Mutating a minibinder against a Selenomonas HPt domain-containing protein

The starting design was a 90-residue minibinder that laid its first and fourth helices, part of its third and two loops against a largely helical face of an HPt domain-containing protein from Selenomonas. All structures here were predicted, and every effect reflects a computed assessment of the interface, not a measurement.

Target sequence: MEQLEIKQILSDAGTDYNKGLERFMGNVALYHKFLLKFLDDSSFAKFKESFAASDMEQAAKSVHTLKGTAGNLSLMSLFTAADEMVQALRVGKSSQETGPLAEQVEKVYNETCEAIRKTIK

Starting design: MKSKEEAREALKKAMEWFLEFGKNFAGPADSEEALKYLNEAEEHLKKIDDEDTEYAYKFTEAFVKYLAIMDPEIAKLFKETMEKKIKAIE

Predicted starting complex, target first:
């Protein structure tokens, strides 16, 4: 798959591709390999489990880790969704407010990972 | 097109980004051995001097060991890229 097509797929899913590539020293192969490795990141799964168990201390730690990793890879839609959850948990928002945010994190996480998987073909 | 000093700053920022990535990544590299190499890389990063490249090479060596736990091909690509960037600012 050509670089321009990969860039379009990722950009449509909310990745700031040019910024990410620059952070990986302009090395296309290096940046793409790190994006593929993100599929092995466990922070979303840990967040989902802890949030469902009402373990908000662990949920906050896990989504903060997810936010950091997403930011480092320039997965900006995911970074934004994770950041909103981080902020909500920090100030102690109710489940009526945090539930929809958790759904948004999951939706954007799945869309981001689906886009990365498409670049493999 | 960038000055040598701009290239040196960009490389330092890249090393900071990679260390932050390693510290945040929650996955296969979450082992005592991986934490050891990340800590070694961090200590070398703290010693980086604008006047020489010794600790940039040492950061690279330590971070390559961390990456090799995660993916040997990523470690190889990272090593080659870093060594070229470091040589360019010498």
């Amino acid at each position: 798959m050509e670089q321009l097509e990969i860039k379009q797929i990722l950009s449509d899913a909310g990745t700031d591709y040019n910024k990410g590539l620059e952070r990986f020293m302009g090395n296309v192969a290096l940046y793409h390999k790190f994006l593929l490795k993100f599929l092995d990141d466990s922070s979303f799964a840990k967040f989902k489990e802890s949030f469902a168990a009402s373990d908000m201390e662990q949920a906050a730690k896990s989504v903060h880790t997810l936010k950091g990793t997403a930011g480092n890879l320039s997965l900006m839609s995911l970074f934004t969704a994770a950041d909103e959850m981080v902020q909500a948990l920090r100030v102690g928002k109710s489940s009526q407010e945090t539930g929809p945010l958790a759904e948004q994190v999951e939706k954007v996480y799945n869309e981001t990972c689906e886009a990365i998987r498409k670049t493999i073909k | 097109m960038k000055s040598k000093e701009e290239a040196r700053e960009a490389l330092k920022k890249a090393m900071e980004w990679f260390l932050e990535f390693g510290k945040n990544f929650a996955g296969p590299a979450d082992s005592e051995e991986a934490l050891k190499y990340l800590n070694e890389a961090e200590e070398h990063l703290k010693k980086i001097d604008d006047e020489d490249t010794e600790y940039a090479y040492k950061f690279t060596e330590a971070f390559v060991k961390y990456l090799a736990i995660m993916d040997p091909e990523i470690a190889k690509l990272f090593k080659e890229t870093m060594e070229k960037k470091i040589k360019a600012i010498e």

At the centre, the binder's F18, F21, L67 and I74 gathered around target F34, while its A14, F18, F78, T81, M82 and K85 surrounded target M25. The binder loop after helix 1 hydrogen bonded through the backbone of A26 to target D41 and S42. Binder D71 and E73 formed salt bridges with target K37 and K33, respectively.

The first design carried F25W, in the loop where the phenylalanine lay against target K37, D40 and D41. The mutation was predicted to be neutral and was not kept. Tryptophan left D40 and reached target F38 and T69, but binder A26 lost some backbone hydrogen bonds, so gains and losses may have cancelled.

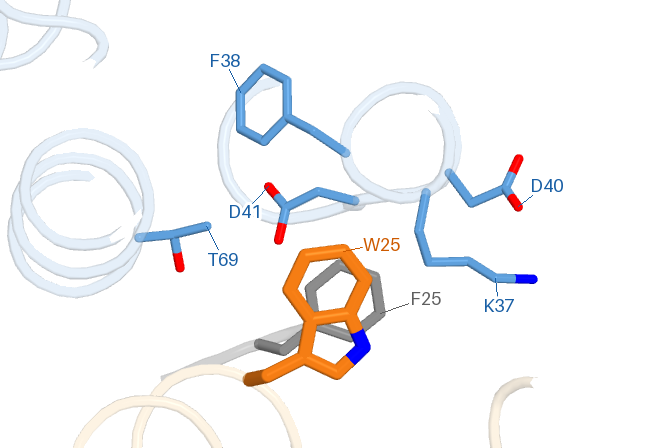
F25W beside target K37, F38, D40, D41 and T69, with the old side chain in gray, the new one in orange and target residues in blue. Each close-up shows one of several predicted models, with close polar atoms joined by dashes; the discussion ignores those that don't recur across predictions.

L67Y replaced a helix 3 leucine that rested on target F34. This design ran level with the start in silico, and leucine stayed. Tyrosine met the same target ring and found no other partner, suggesting that its extra size and hydroxyl had little to offer.

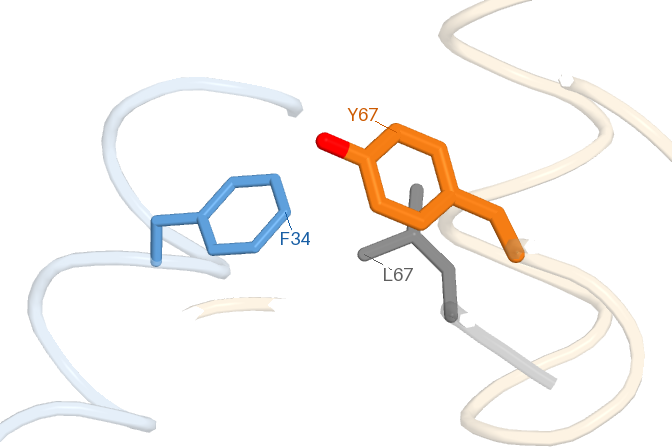
L67Y with target F34.

In helix 1, W17F changed a tryptophan that touched target R23 and N72. It outperformed the start in silico and became the best design so far. Phenylalanine kept both contacts and added target F24, while binder M70 reached target F34. The smaller ring probably let the helix settle more comfortably.

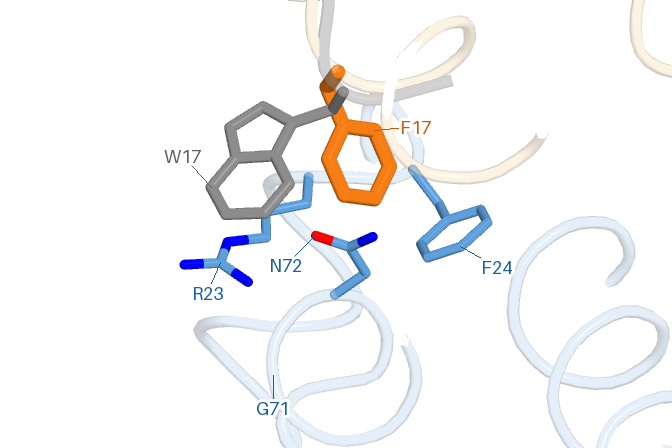
W17F with target R23, F24, G71 and N72.

A14Q and M70L came together, at a helix 1 alanine touching target M25 and a helix 3 methionine lying across target F34 and K37. The pair was predicted to be neutral and was set aside. Binder Q14 added a hydrogen bond to the backbone of target R23, but neither L70 nor F18 of the binder now reached F34. A polar gain may have offset poorer packing.

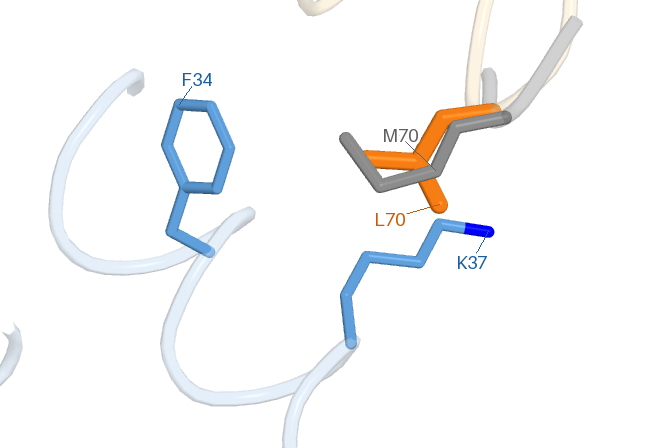
M70L with target F34 and K37.

F78S put serine in helix 4, in place of a phenylalanine that leaned on target M25. It underperformed the best design so far by a wide margin in silico. Serine lost M25 and only grazed target L30 and F34, and farther away binder N24 and A26 lost hydrogen bonds. Such a small polar residue likely left a hollow in the hydrophobic interface, shifting how the binder sat.

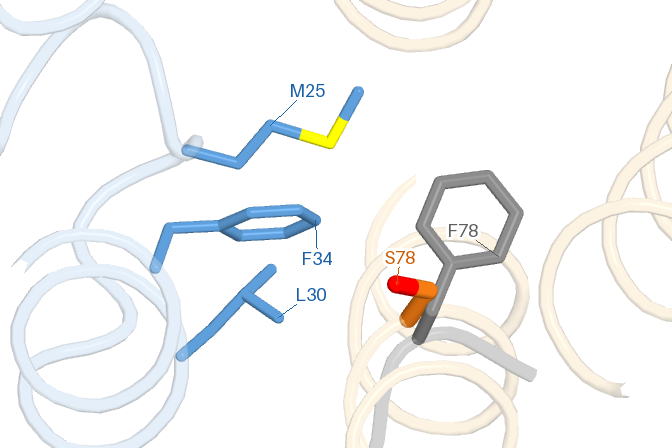
F78S with target M25, L30 and F34.

The next design combined F78V with M82Q, changing two helix 4 residues that both contacted target M25. The predicted effect was strongly deleterious. Valine touched target L30 instead, glutamine stayed on M25, and binder F18 came away from target F34. The pocket around M25 seemed to need more hydrophobic bulk, though the two mutations could not be judged separately.

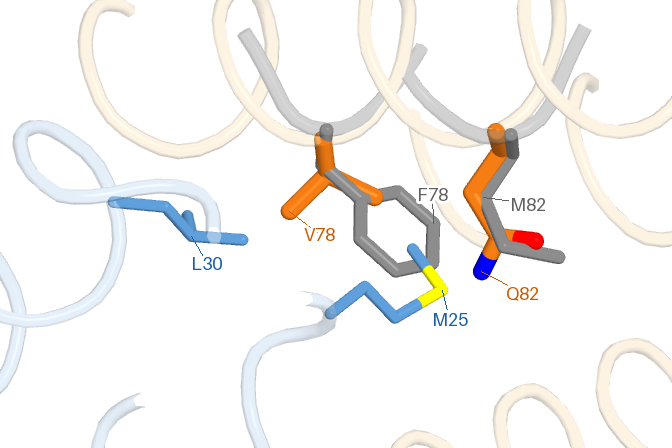
F78V and M82Q with target M25 and L30.

N24S and F25Q altered the end of helix 1 and the adjoining loop. The asparagine had touched target G68 and made a backbone hydrogen bond to target T69, and the phenylalanine had lain on target K37 and D41. In silico the result was neutral, and neither mutation was retained. Serine only brushed target N72, and binder A26 lost its hydrogen bonds, but glutamine formed one to T69, which perhaps compensated.

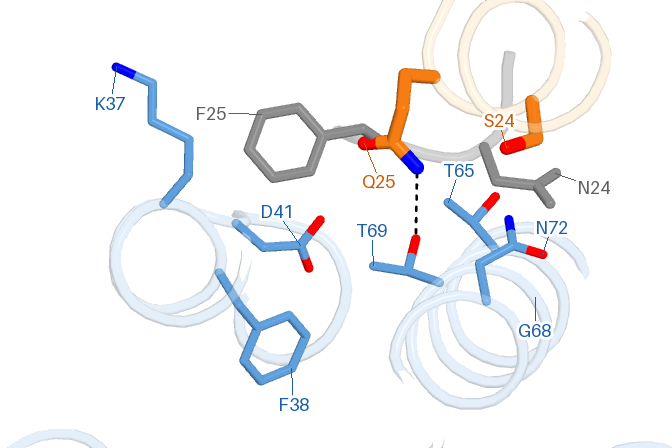
N24S and F25Q with target K37, F38, D41, T65, G68, T69 and N72.

G27S, at a loop glycine that skimmed target D40, was paired with M82G, at the methionine resting on target M25. This design was predicted to be strongly deleterious. Serine found no lasting partner, the new glycine hardly reached M25, and binder A26 lost its hydrogen bond to target D41. Glycine removes packing and tends to loosen a helix, while serine could have restricted the loop, so either or both may have been responsible.

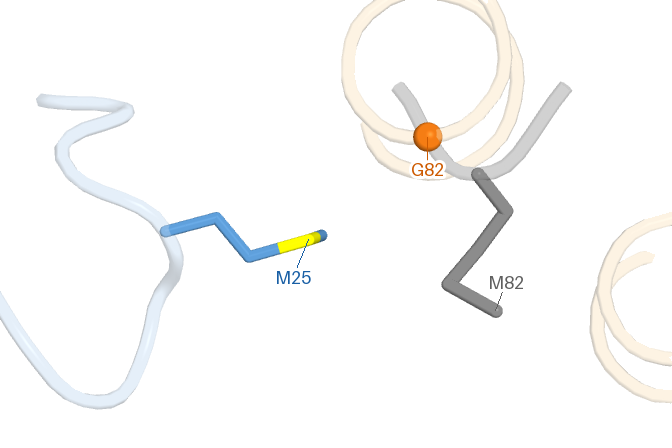
M82G with target M25.

Then came F17D with Y57R. The phenylalanine had contacted target R23, F24 and N72, whereas the tyrosine, in helix 3, had no persistent contact with the target. The combination was predicted to be beneficial, and both mutations were carried forward in the best design so far. Aspartate only grazed R23 and N72, and the new arginine stayed off the target, but binder N24 now packed against target T69 and hydrogen bonded to N72. Removing the ring may have let that end of helix 1 seat better, although this design alone could not assign the credit.

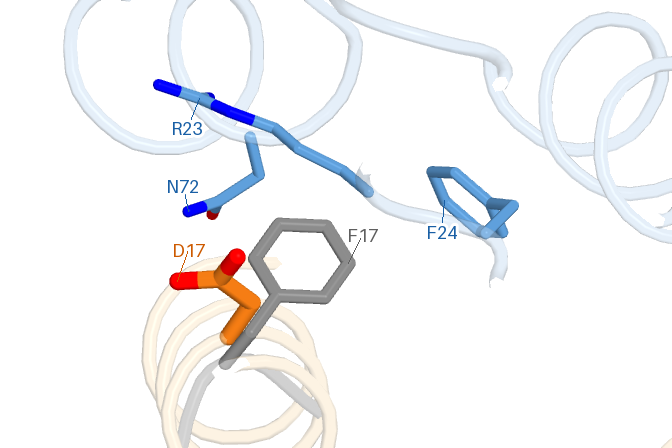
F17D with target R23, F24 and N72.

L77E introduced a charge in helix 4, where leucine had touched target A29 and L30. It made no appreciable difference in silico and was not adopted. Glutamate still lay on L30, reached target K33 and hydrogen bonded to target N27. This position probably sat near enough to the rim to accept either polar or nonpolar contacts.

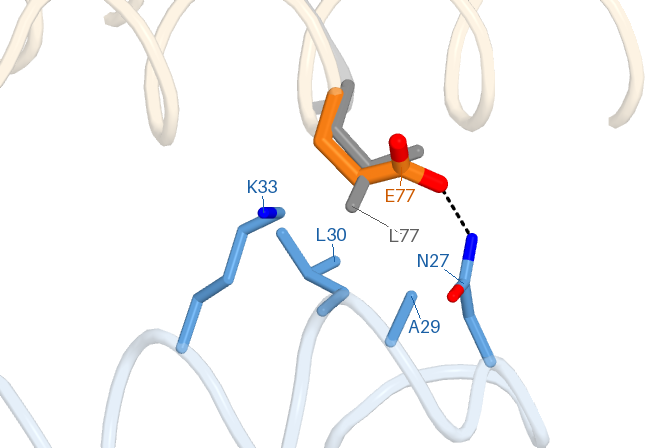
L77E with target N27, A29, L30 and K33.

M70I placed a branched side chain where methionine had spanned target F34 and K37. The prediction was neutral, so methionine remained. Isoleucine kept only K37, which suggested that the contact with F34 was dispensable while other binder residues covered that ring.

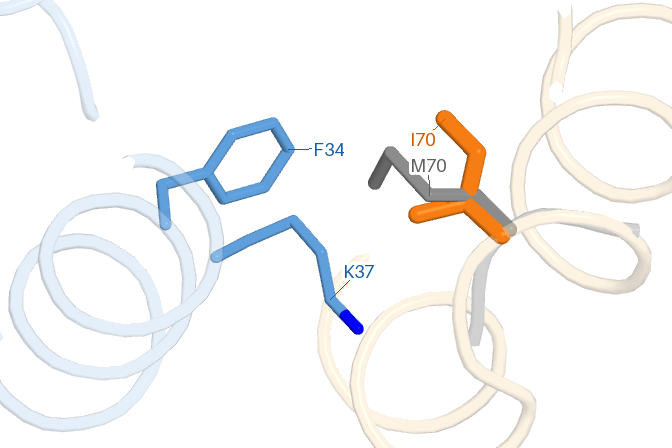
M70I with target F34 and K37.

D17F exchanged the aspartate, in slight contact with target R23 and N72, for phenylalanine while leaving binder R57 in place. It underperformed the best design so far in silico. The ring regained target R23, F24 and N72, yet binder N24 lost its packing on target T69 and its hydrogen bond to N72. With position 17 isolated, aspartate was favored over phenylalanine, plausibly because the ring interfered with those neighbouring contacts.

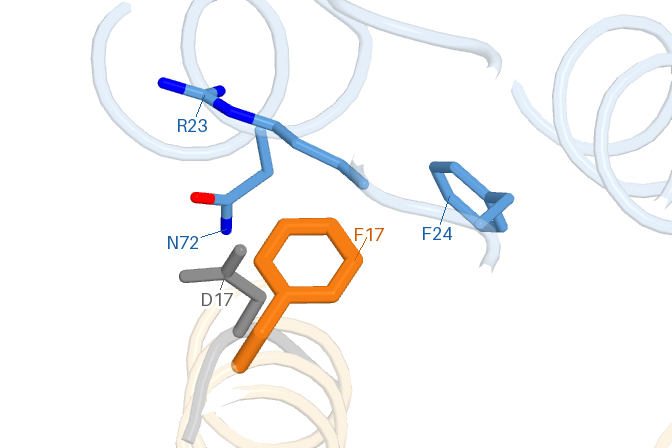
D17F with target R23, F24 and N72.

G27A added a methyl group to the loop glycine that lightly touched target D40. The mutation was predicted to be deleterious. Alanine made no stable contact, binder A26 lost backbone hydrogen bonds to target D41 and S42, and binder N24 slipped off target T69. The loop may need a backbone conformation that glycine adopts most easily.

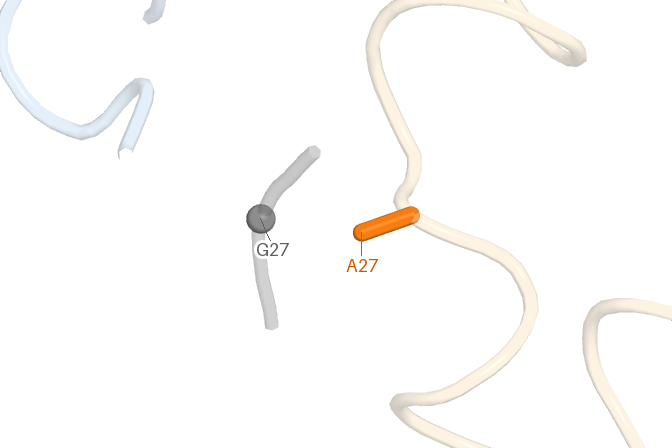
G27A, with the old binder laid onto the new pose.

F25H put histidine in place of the loop phenylalanine lying along target K37, D40 and D41. In silico this design underperformed the best design so far. Histidine made only glancing contact with target D41 and T69, and binder A26 lost hydrogen bonds. The neutral tryptophan and glutamine designs had lost those too, so the likelier difference was that histidine offered no firm contact in return, though the surrounding sequences also differed.

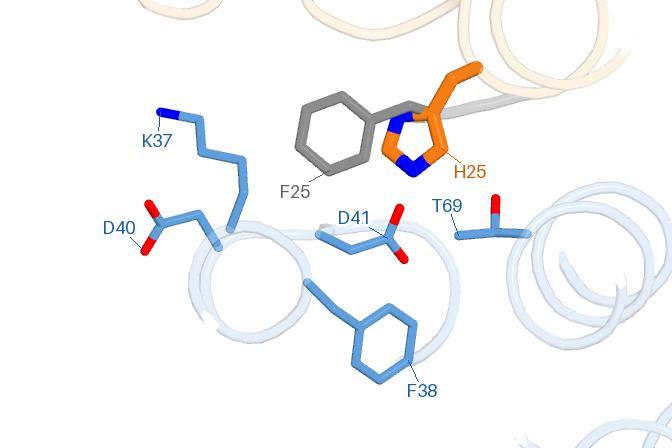
F25H with target K37, F38, D40, D41 and T69.

S3T changed a serine near the binder's N terminus that had no sustained contact with the target. It was predicted to be neutral and was not kept. Threonine also stayed clear of the target, and the interface contacts were unchanged, as might be expected for so conservative a mutation.

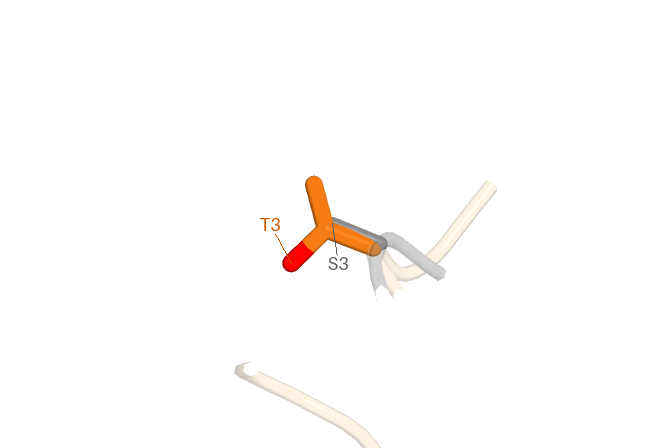
Close-up of S3T on the binder.

D17L substituted leucine for the aspartate that grazed target R23 and N72. The design roughly matched the best design so far in silico, and aspartate stayed. Leucine touched target R23, F24 and N72 as phenylalanine had, but binder N24 kept its contacts, although binder F78 lost target M25. The advantage at position 17 therefore seemed to come from avoiding an aromatic ring more than from a negative charge.

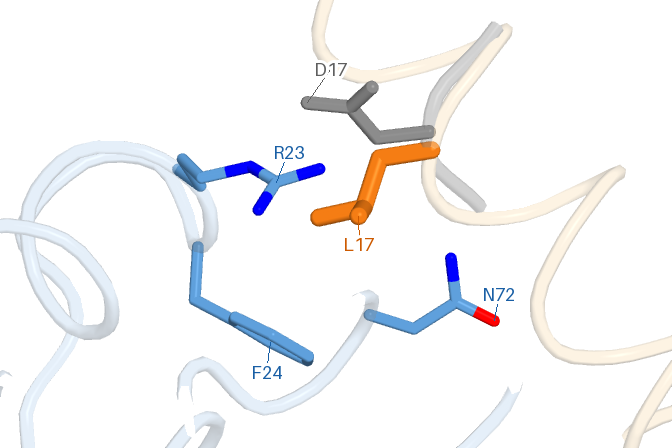
D17L with target R23, F24 and N72.

The best design overall differed from the start by W17D, reached by way of phenylalanine, and Y57R, whose own contribution remained unclear. It outperformed the start in silico, and its interface was predicted with confidence.

Final design: MKSKEEAREALKKAMEDFLEFGKNFAGPADSEEALKYLNEAEEHLKKIDDEDTEYARKFTEAFVKYLAIMDPEIAKLFKETMEKKIKAIE

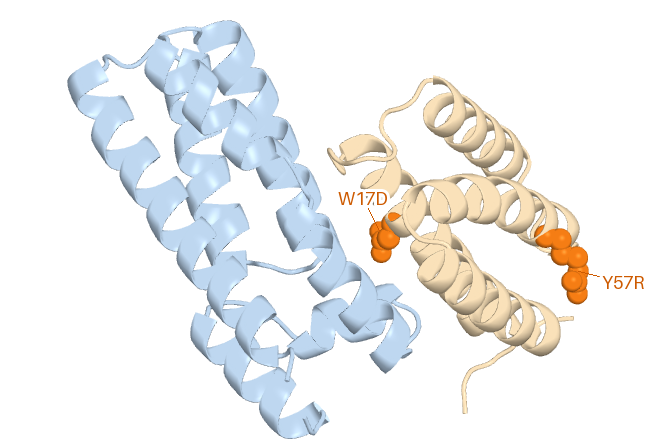
The whole final complex, with the target in pale blue, the binder in pale orange and the side chains from W17D and Y57R as orange spheres.

Overall, the predictions favored a binder that covered target M25 and F34 with large hydrophobic side chains. Around M25, that meant keeping binder F78 and probably M82, which was only changed in pairs; every design with smaller or polar residues there fared far worse. Binder F18, F21, L67 and I74 covered F34, and binder D71 and E73 paired with target K37 and K33, though of these only L67 was varied. Near target D41 and S42, the predictions favored glycine at binder position 27 and a residue at 25 able to make a firm contact, such as phenylalanine or tryptophan rather than histidine. Binder positions 67, 70 and 77 tolerated the mutations tried. At binder position 17, they favored aspartate or leucine over an aromatic ring, apparently leaving binder N24 free to engage target T69 and N72.